# Reshaping a minibinder against YceD

A leucine on a loop of YceD, the large ribosomal RNA subunit accumulation protein from Oxalobacteraceae, sat among side chains from the opening loop and first two helices of a 68-residue minibinder. Nearby, the target offered more leucines and many acidic residues.

Target: MDAVLDDPGEFCRKNQQREGRVKVADLERLSVVCASKSGELQWAVTGRISPSGHSQLDLTVKGRIDLICQRCLEAFSFDLDSRAAIILAGSEEAADEIEDALDDDDPTEVIVGGEKIDILVLVEDEVLLTIPLSPRHDICPDTSRLVFGEKRESPFAVLKNLKTDGNKKN

Starting binder: NRRFSKKEVEEEIEEIKQMDDPELALRLIDRIQRKGGYSKNKVRVRRLAEEFEEELEELKEKFERRRQ

Folding the sequences together gives this model.
Amino acid sequence: MDAVLDDPGEFCRKNQQREGRVKVADLERLSVVCASKSGELQWAVTGRISPSGHSQLDLTVKGRIDLICQRCLEAFSFDLDSRAAIILAGSEEAADEIEDALDDDDPTEVIVGGEKIDILVLVEDEVLLTIPLSPRHDICPDTSRLVFGEKRESPFAVLKNLKTDGNKKN
Amino acid sequence: NRRFSKKEVEEEIEEIKQMDDPELALRLIDRIQRKGGYSKNKVRVRRLAEEFEEELEELKEKFERRRQ
């Protein structure tokens, strides 16, 4: 099982591909933030030369992870179907120049490439960046607190026919 | 849309400023700071973390004092 690109430049020039699976339990940084270590991710990476002439990795990560809802503190399942474009720059200065040239809404990321690239580090980074800052259920499982009320996050101004939440905080 | 964007961070910071619960605020501040550190080799992520570093530290100090 070899998730290391020994020559990322060649990988990109030759339009090579790799794919694999990784267990959440084997991703230490991700495991720390998940509600459980259950689950497995599918990943794929394709190398190419970007239109601007840079080495680029196109990464996909798919799967399901367990997160802790930041509203009710109970576990829930979070689906992942994430794609990243990652330009490999030859130096910090080149990376800054490439980033400066990207539009603000361009989802492409820029990193300084080394001699080798560990795909699993990229996979773990992508998952960690994709997790929302405040992950939550759509509807929390304790429905006795939510029946006839509505979910109340900060934009929670929609009112229904009854206000049944007695002592609501700001 | 970019993940971990300036807009996302700004919105979360405004929500934190409105919070009464110091423990909740400190947990969310921690999540923002951690997310900025996950991929520091990505230029955009590093720049965003640096942009909000001082404001997040000031908010953190504010809520740490309120927790006491």
């Amino acid at each position: 099982m070899d998730a290391v690109l020994d020559d990322p430049g060649e990988f990109c020039r030759k339009n090579q591909q790799r794919e694999g699976r990784v267990k959440v339990a084997d991703l230490e940084r991700l495991s720390v933030v998940c509600a459980s270590k259950s689950g497995e991710l599918q990943w794929a990476v394709t190398g190419r030369i970007s239109p601007s002439g840079h080495s680029q990795l196109d990464l996909t990560v798919k799967g399901r992870i367990d997160l802790i809802c930041q509203r009710c503190l109970e576990a829930f399942s979070f689906d992942l179907d994430s794609r990243a474009a990652i330009i490999l720059a030859g130096s910090e200065e080149a990376a800054d120049e490439i980033e400066d040239a990207l539009d603000d809404d361009d989802p492409t990321e820029v990193i300084v490439g080394g001699e080798k690239i560990d795909i699993l580090v990229l996979v773990e980074d992508e998952v960690l960046l994709t997790i929302p800052l405040s992950p939550r259920h759509d509807i929390c499982p304790d429905t006795s607190r939510l029946v006839f009320g509505e979910k109340r996050e900060s934009p929670f101004a929609v009112l229904k026919n009854l206000k049944t939440d007695g002592n609501k905080k700001n | 849309n970019r993940r971990f964007s300036k807009k996302e961070v700004e919105e979360e910071i405004e929500e934190i400023k409105q919070m009464d619960d110091p423990e909740l605020a400190l947990r969310l501040i921690d999540r923002i700071q951690r997310k900025g550190g996950y991929s520091k080799n990505k230029v955009r992520v590093r720049r965003l973390a640096e942009e909000f570093e001082e404001e997040l530290e000031e908010l953190k100090e504010k809520f740490e004092r309120r927790r006491q």

All structures and binding changes here were computed, not observed in an experiment. Each round began from the running best, and only replacements that brought a predicted gain were carried forward.

## Round 1: N41H and K42Y

In the binder's loop before helix 3, Asn41 grazed the target around Asp125, while Lys42 lay against target Glu109, Ile111 and Leu129. Predicted affinity was essentially unchanged. His41 hydrogen-bonded to target Asp125 and Tyr42 to Glu126, gains perhaps offset by a salt bridge lost elsewhere.

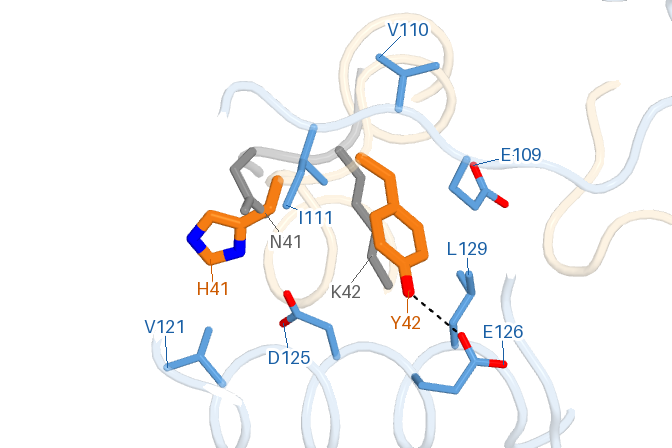
K42Y and N41H near target Asp125 and Glu126, with old side chains gray, new ones orange and target residues blue. Each close-up shows one of several predicted models, with close polar atoms joined by dashes; the text counts only contacts that most of the models share.

## Round 2: R31Y and R47K

Binder Arg31 hydrogen-bonded to the backbone of the target's loop leucine, Leu133, and binder Arg47 paired with target Asp96 and Asp100. The variant was predicted to bind far worse. Tyr31 lacked the backbone bond and Lys47 kept only Asp96, so either loss could have mattered.

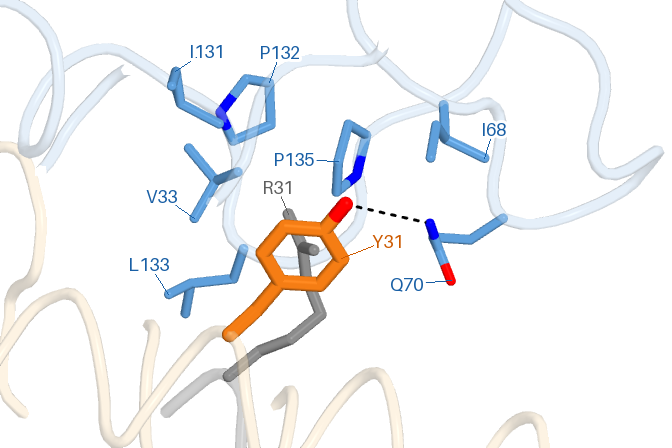
R31Y beside target Gln70, Leu133 and Pro135.

## Round 3: K35T, N41R and K42Y

Two loop replacements came with one in helix 2, where Lys35 hydrogen-bonded to the target backbone at Leu129 and Ile131. Predicted affinity increased, and all three were kept.

The binder shifted. Thr35 touched target Leu133, Arg41 formed a salt bridge with target Asp125 despite the target's nearby Arg29, and Tyr42 spread across target Ile86, Ile111 and Leu129 while bonding to Glu126. A better-fitting loop may have helped, though no replacement was isolated.

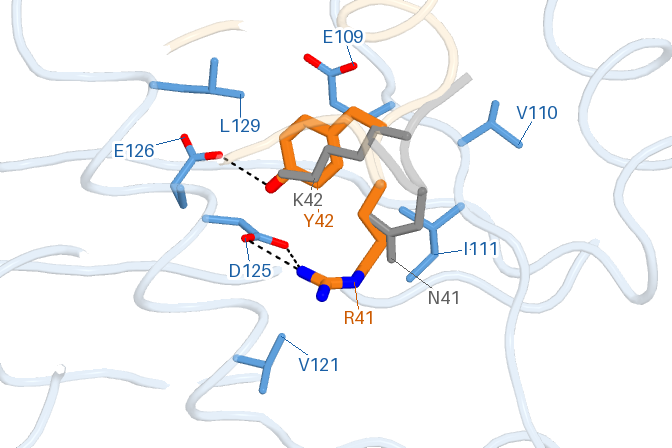
K42Y and N41R near target Ile111, Asp125 and Glu126.

## Round 4: I32K and R46Q

Binder Ile32 rested on target Leu133, and binder Arg46 paired with target Glu92 and Asp96. A large predicted loss followed. In a shifted pose, Lys32 only brushed the leucine and Gln46 had no lasting partner, suggesting costs to hydrophobic packing, charge pairing or both.

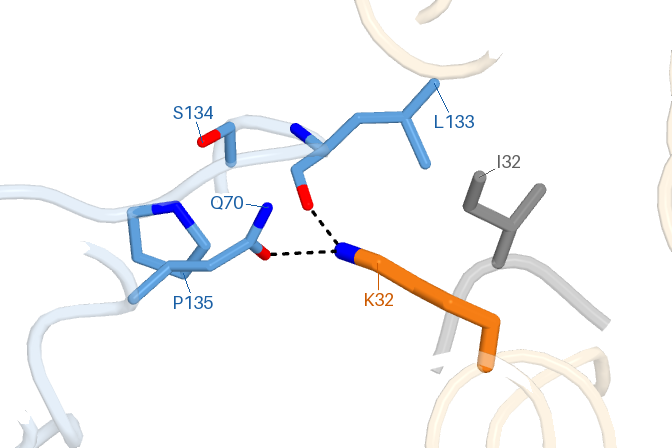
I32K near target Leu133, with the old binder laid onto the new pose.

## Round 5: R2P and R41F

Binder Arg2 formed salt bridges with target Glu109 and Glu126, as binder Arg41 did with Asp125. These replacements were predicted to weaken binding. Pro2 made no stable contact and Phe41 hardly any, consistent with neutral side chains giving up attraction to an acidic surface.

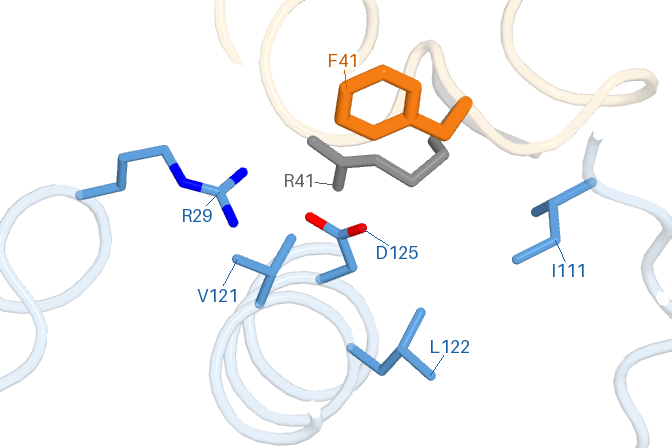
R41F beside target Ile111 and Asp125.

## Round 6: F4R, E12R and L28F

Binder Phe4 and Glu12 flanked target Leu133, while binder Leu28 touched target Gln70 and Ser134. Predicted affinity decreased. Both new arginines made hydrogen bonds, but Phe28 left Ser134 and binder Arg31 lost its backbone bond. Extra charge around a hydrophobic leucine may have been a poor trade.

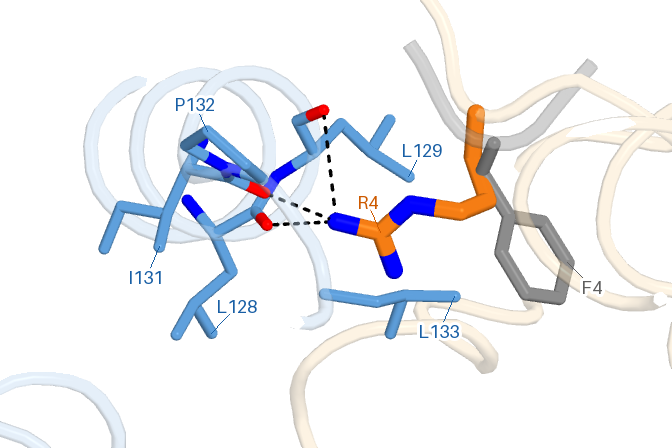
F4R near target Leu128, Ile131 and Leu133.

## Round 7: R2P and Y38W

The replacement of salt-bridging Arg2 returned, alongside one at helix 2's Tyr38, which leaned on target Arg29 and Leu128. This design was predicted to bind more tightly and became the running best.

Trp38 kept those contacts and also reached target Val32 and Val33, so its larger ring plausibly buried more hydrophobic surface. Pro2 again found no steady partner, but binder Arg3 took over the salt bridges to target Glu109 and Glu126.

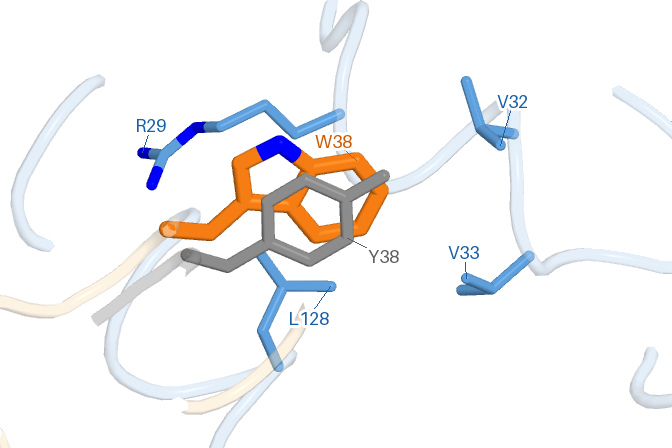
Y38W against target Arg29, Val32, Val33 and Leu128.

## Round 8: R41M and R44K

Binder Arg41 and Arg44 paired with target Asp125 and Glu109, respectively. The result was a predicted loss. Met41 retained only target Ile111, and Lys44 turned toward target Glu99, an arrangement that apparently did not make up for the original pairings.

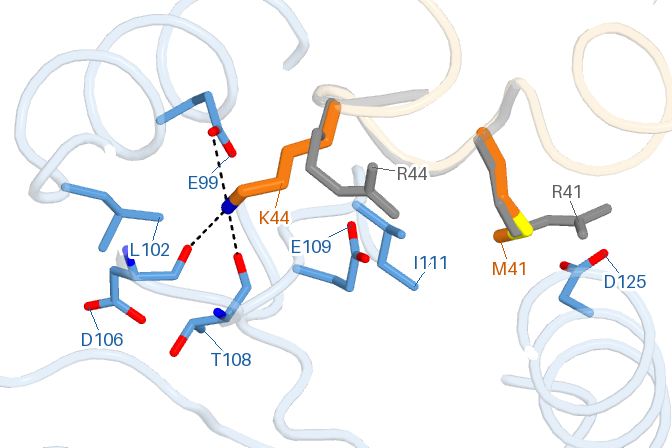
R41M and R44K near target Glu99, Glu109 and Asp125.

## Round 9: L24K and S39L

On binder helix 2, Leu24 skimmed target Gln70, while Ser39 hydrogen-bonded to target Asp125 and touched Leu129. The pair was predicted to strengthen binding and was carried forward.

Lys24 remained peripheral, but Leu39 nestled against target Asp125, Leu128 and Leu129, and binder Tyr42 picked up a hydrogen bond to Asp125. Added leucine packing was the likeliest explanation, although neither replacement was tested alone.

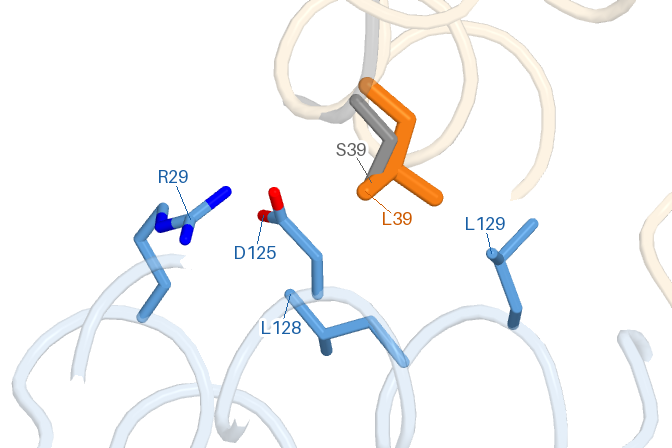
S39L beside target Asp125, Leu128 and Leu129.

## Round 10: T35A, W38L and K62E

Binder Thr35 scarcely met the target, Trp38 covered the target's valine pair, and Lys62 had no regular partner. This variant was predicted to bind more weakly. Ala35 and Glu62 changed little at the interface, whereas Leu38 lost target Val32, Val33 and Leu128, probably being too small to span them.

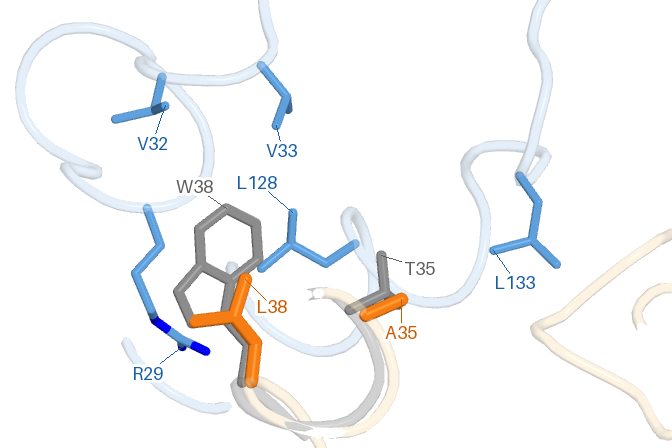
W38L and T35A near target Val32, Val33, Leu128 and Leu133.

## Round 11: R31L and L39H

Binder Arg31 held the backbone of target Leu133, and binder Leu39 sat on target Leu128 and Leu129. Predicted affinity decreased sharply. The pose moved and Leu31 disengaged. His39 kept the same neighbors, though its polar ring may have suited them less well.

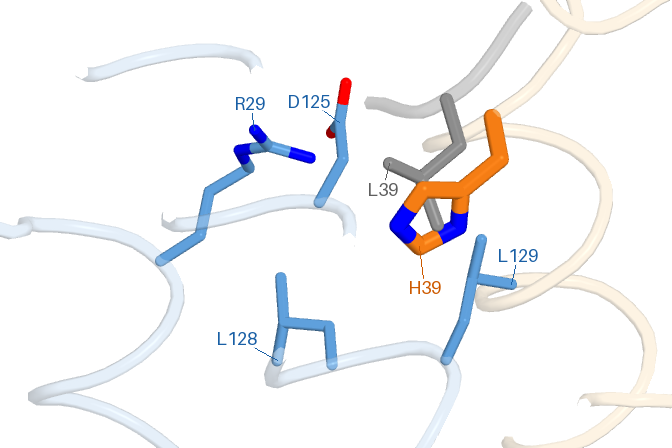
L39H beside target Asp125, Leu128 and Leu129.

## Round 12: F4W and L39I

Binder Phe4 touched target Leu133, while Leu39 occupied the target's leucine pair. The design was predicted to bind worse. Trp4 and Ile39 had the same partners as their predecessors, so the contacts explained little, although binder Tyr42 lost its bond to target Asp125.

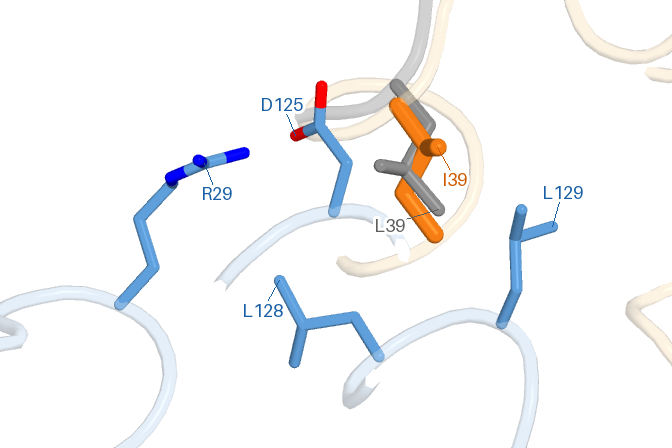
L39I against target Asp125, Leu128 and Leu129.

## Round 13: V9T, L39I and R44N

L39I recurred with replacements at binder Val9, which grazed target Leu133, and binder Arg44, the partner of target Glu109. The predicted loss was large. Thr9 and Ile39 kept the old contacts, but Asn44 reduced a salt bridge to a hydrogen bond, and binder Tyr42 again lost its bond to target Asp125. Both changes may have contributed.

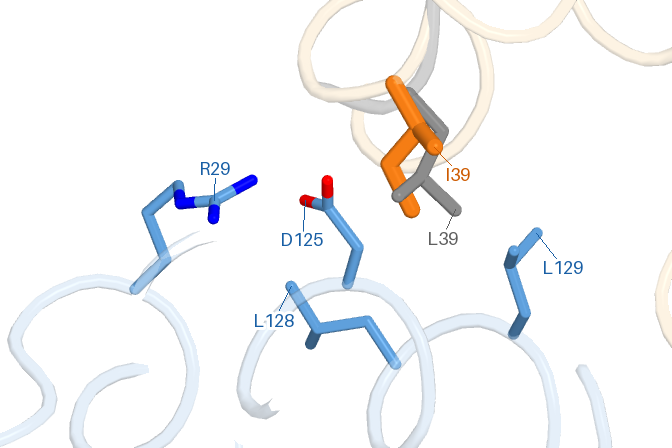
L39I near target Arg29, Asp125, Leu128 and Leu129.

## Round 14: W38Y and Y42S

Binder Trp38 reached the target's valines, and binder Tyr42 covered target Ile111 and Leu129. Shrinking both was predicted to weaken binding. Tyr38 fell short of the valines and Ser42 only hydrogen-bonded to target Glu109, presumably leaving less hydrophobic surface buried.

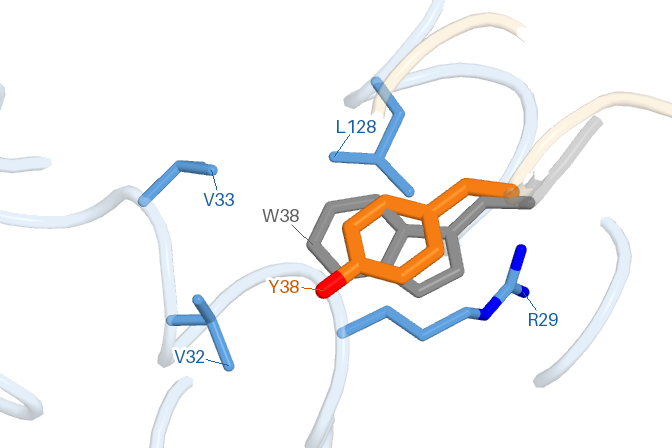
W38Y beside target Arg29, Val32, Val33 and Leu128.

## Round 15: R27F and Y42R

Binder Arg27 lightly touched target Gln70, while Tyr42 combined ring packing with its bond to target Asp125. This variant was predicted to bind far more weakly. Phe27 reached target Phe156 and Leu159, and Arg42 paired with Asp125, but binder Arg44 left target Glu109 for Glu99. Losing the ring and that pairing may have outweighed the additions.

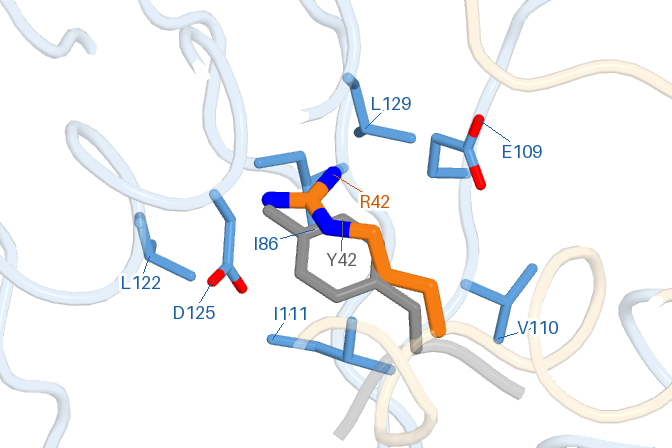
Y42R near target Glu109, Ile111, Asp125 and Leu129.

## Round 16: T35I and L39Y

Binder Thr35 brushed target Leu128 and Leu133, one helical turn from the well-packed Leu39. Predicted affinity fell steeply. Ile35 stayed marginal and Tyr39 kept leucine's partners, but binder Trp38 lost target Val32 and its backbone hydrogen bond to target Arg29. The added bulk may have displaced it.

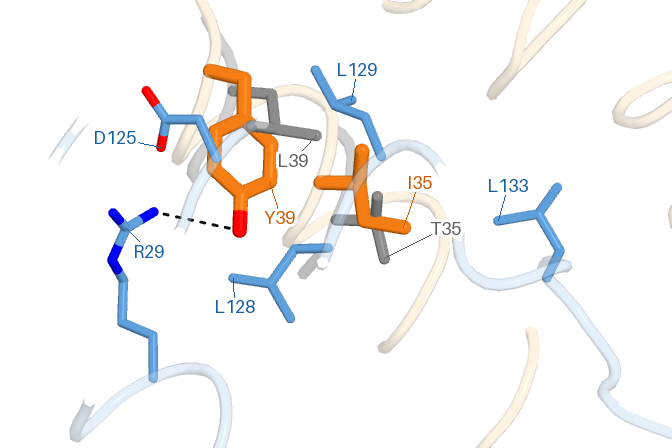
L39Y and T35I near target Arg29, Leu128, Leu129 and Leu133.

## What the predictions favor

The best design came from round 9 and was predicted to bind far better than the start. It carried R2P, L24K, K35T, Y38W, S39L, N41R and K42Y.

Final binder: NPRFSKKEVEEEIEEIKQMDDPEKALRLIDRIQRTGGWLKRYVRVRRLAEEFEEELEELKEKFERRRQ

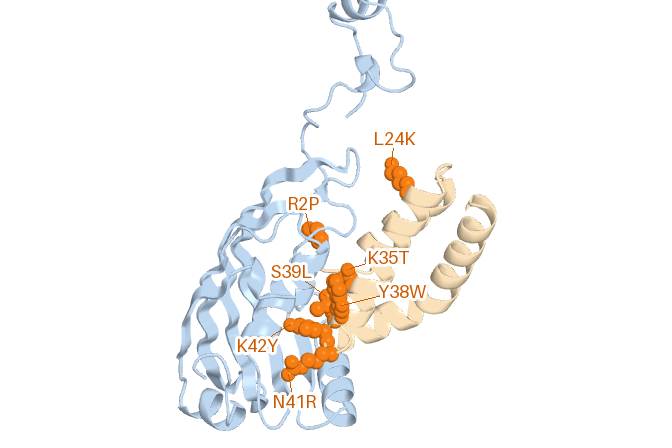
The final complex, with the target pale blue, the binder pale orange and side chains that differ from the start as orange spheres.

The predictions favor a closely fitted hydrophobic center on the binder: tryptophan at 38 to reach target Val32 and Val33, leucine at 39 against target Leu128 and Leu129, and tyrosine at 42 over target Ile111. Around target Leu133, they favor keeping the binder's hydrophobic Phe4 and Ile32, with Arg31 holding the target backbone. Along the acidic surface, they favor binder arginines at 3, 41, 44, 46 and 47, although Arg41 only packed against the target in the final model.

Because replacements came in groups, individual preferences remain inferences. Still, the predictions argue against smaller side chains at binder positions 38 and 42, isoleucine or rings at 39, new positive charge against target Leu133, and giving up the arginines at 31 and 41 or those anchoring helix 3.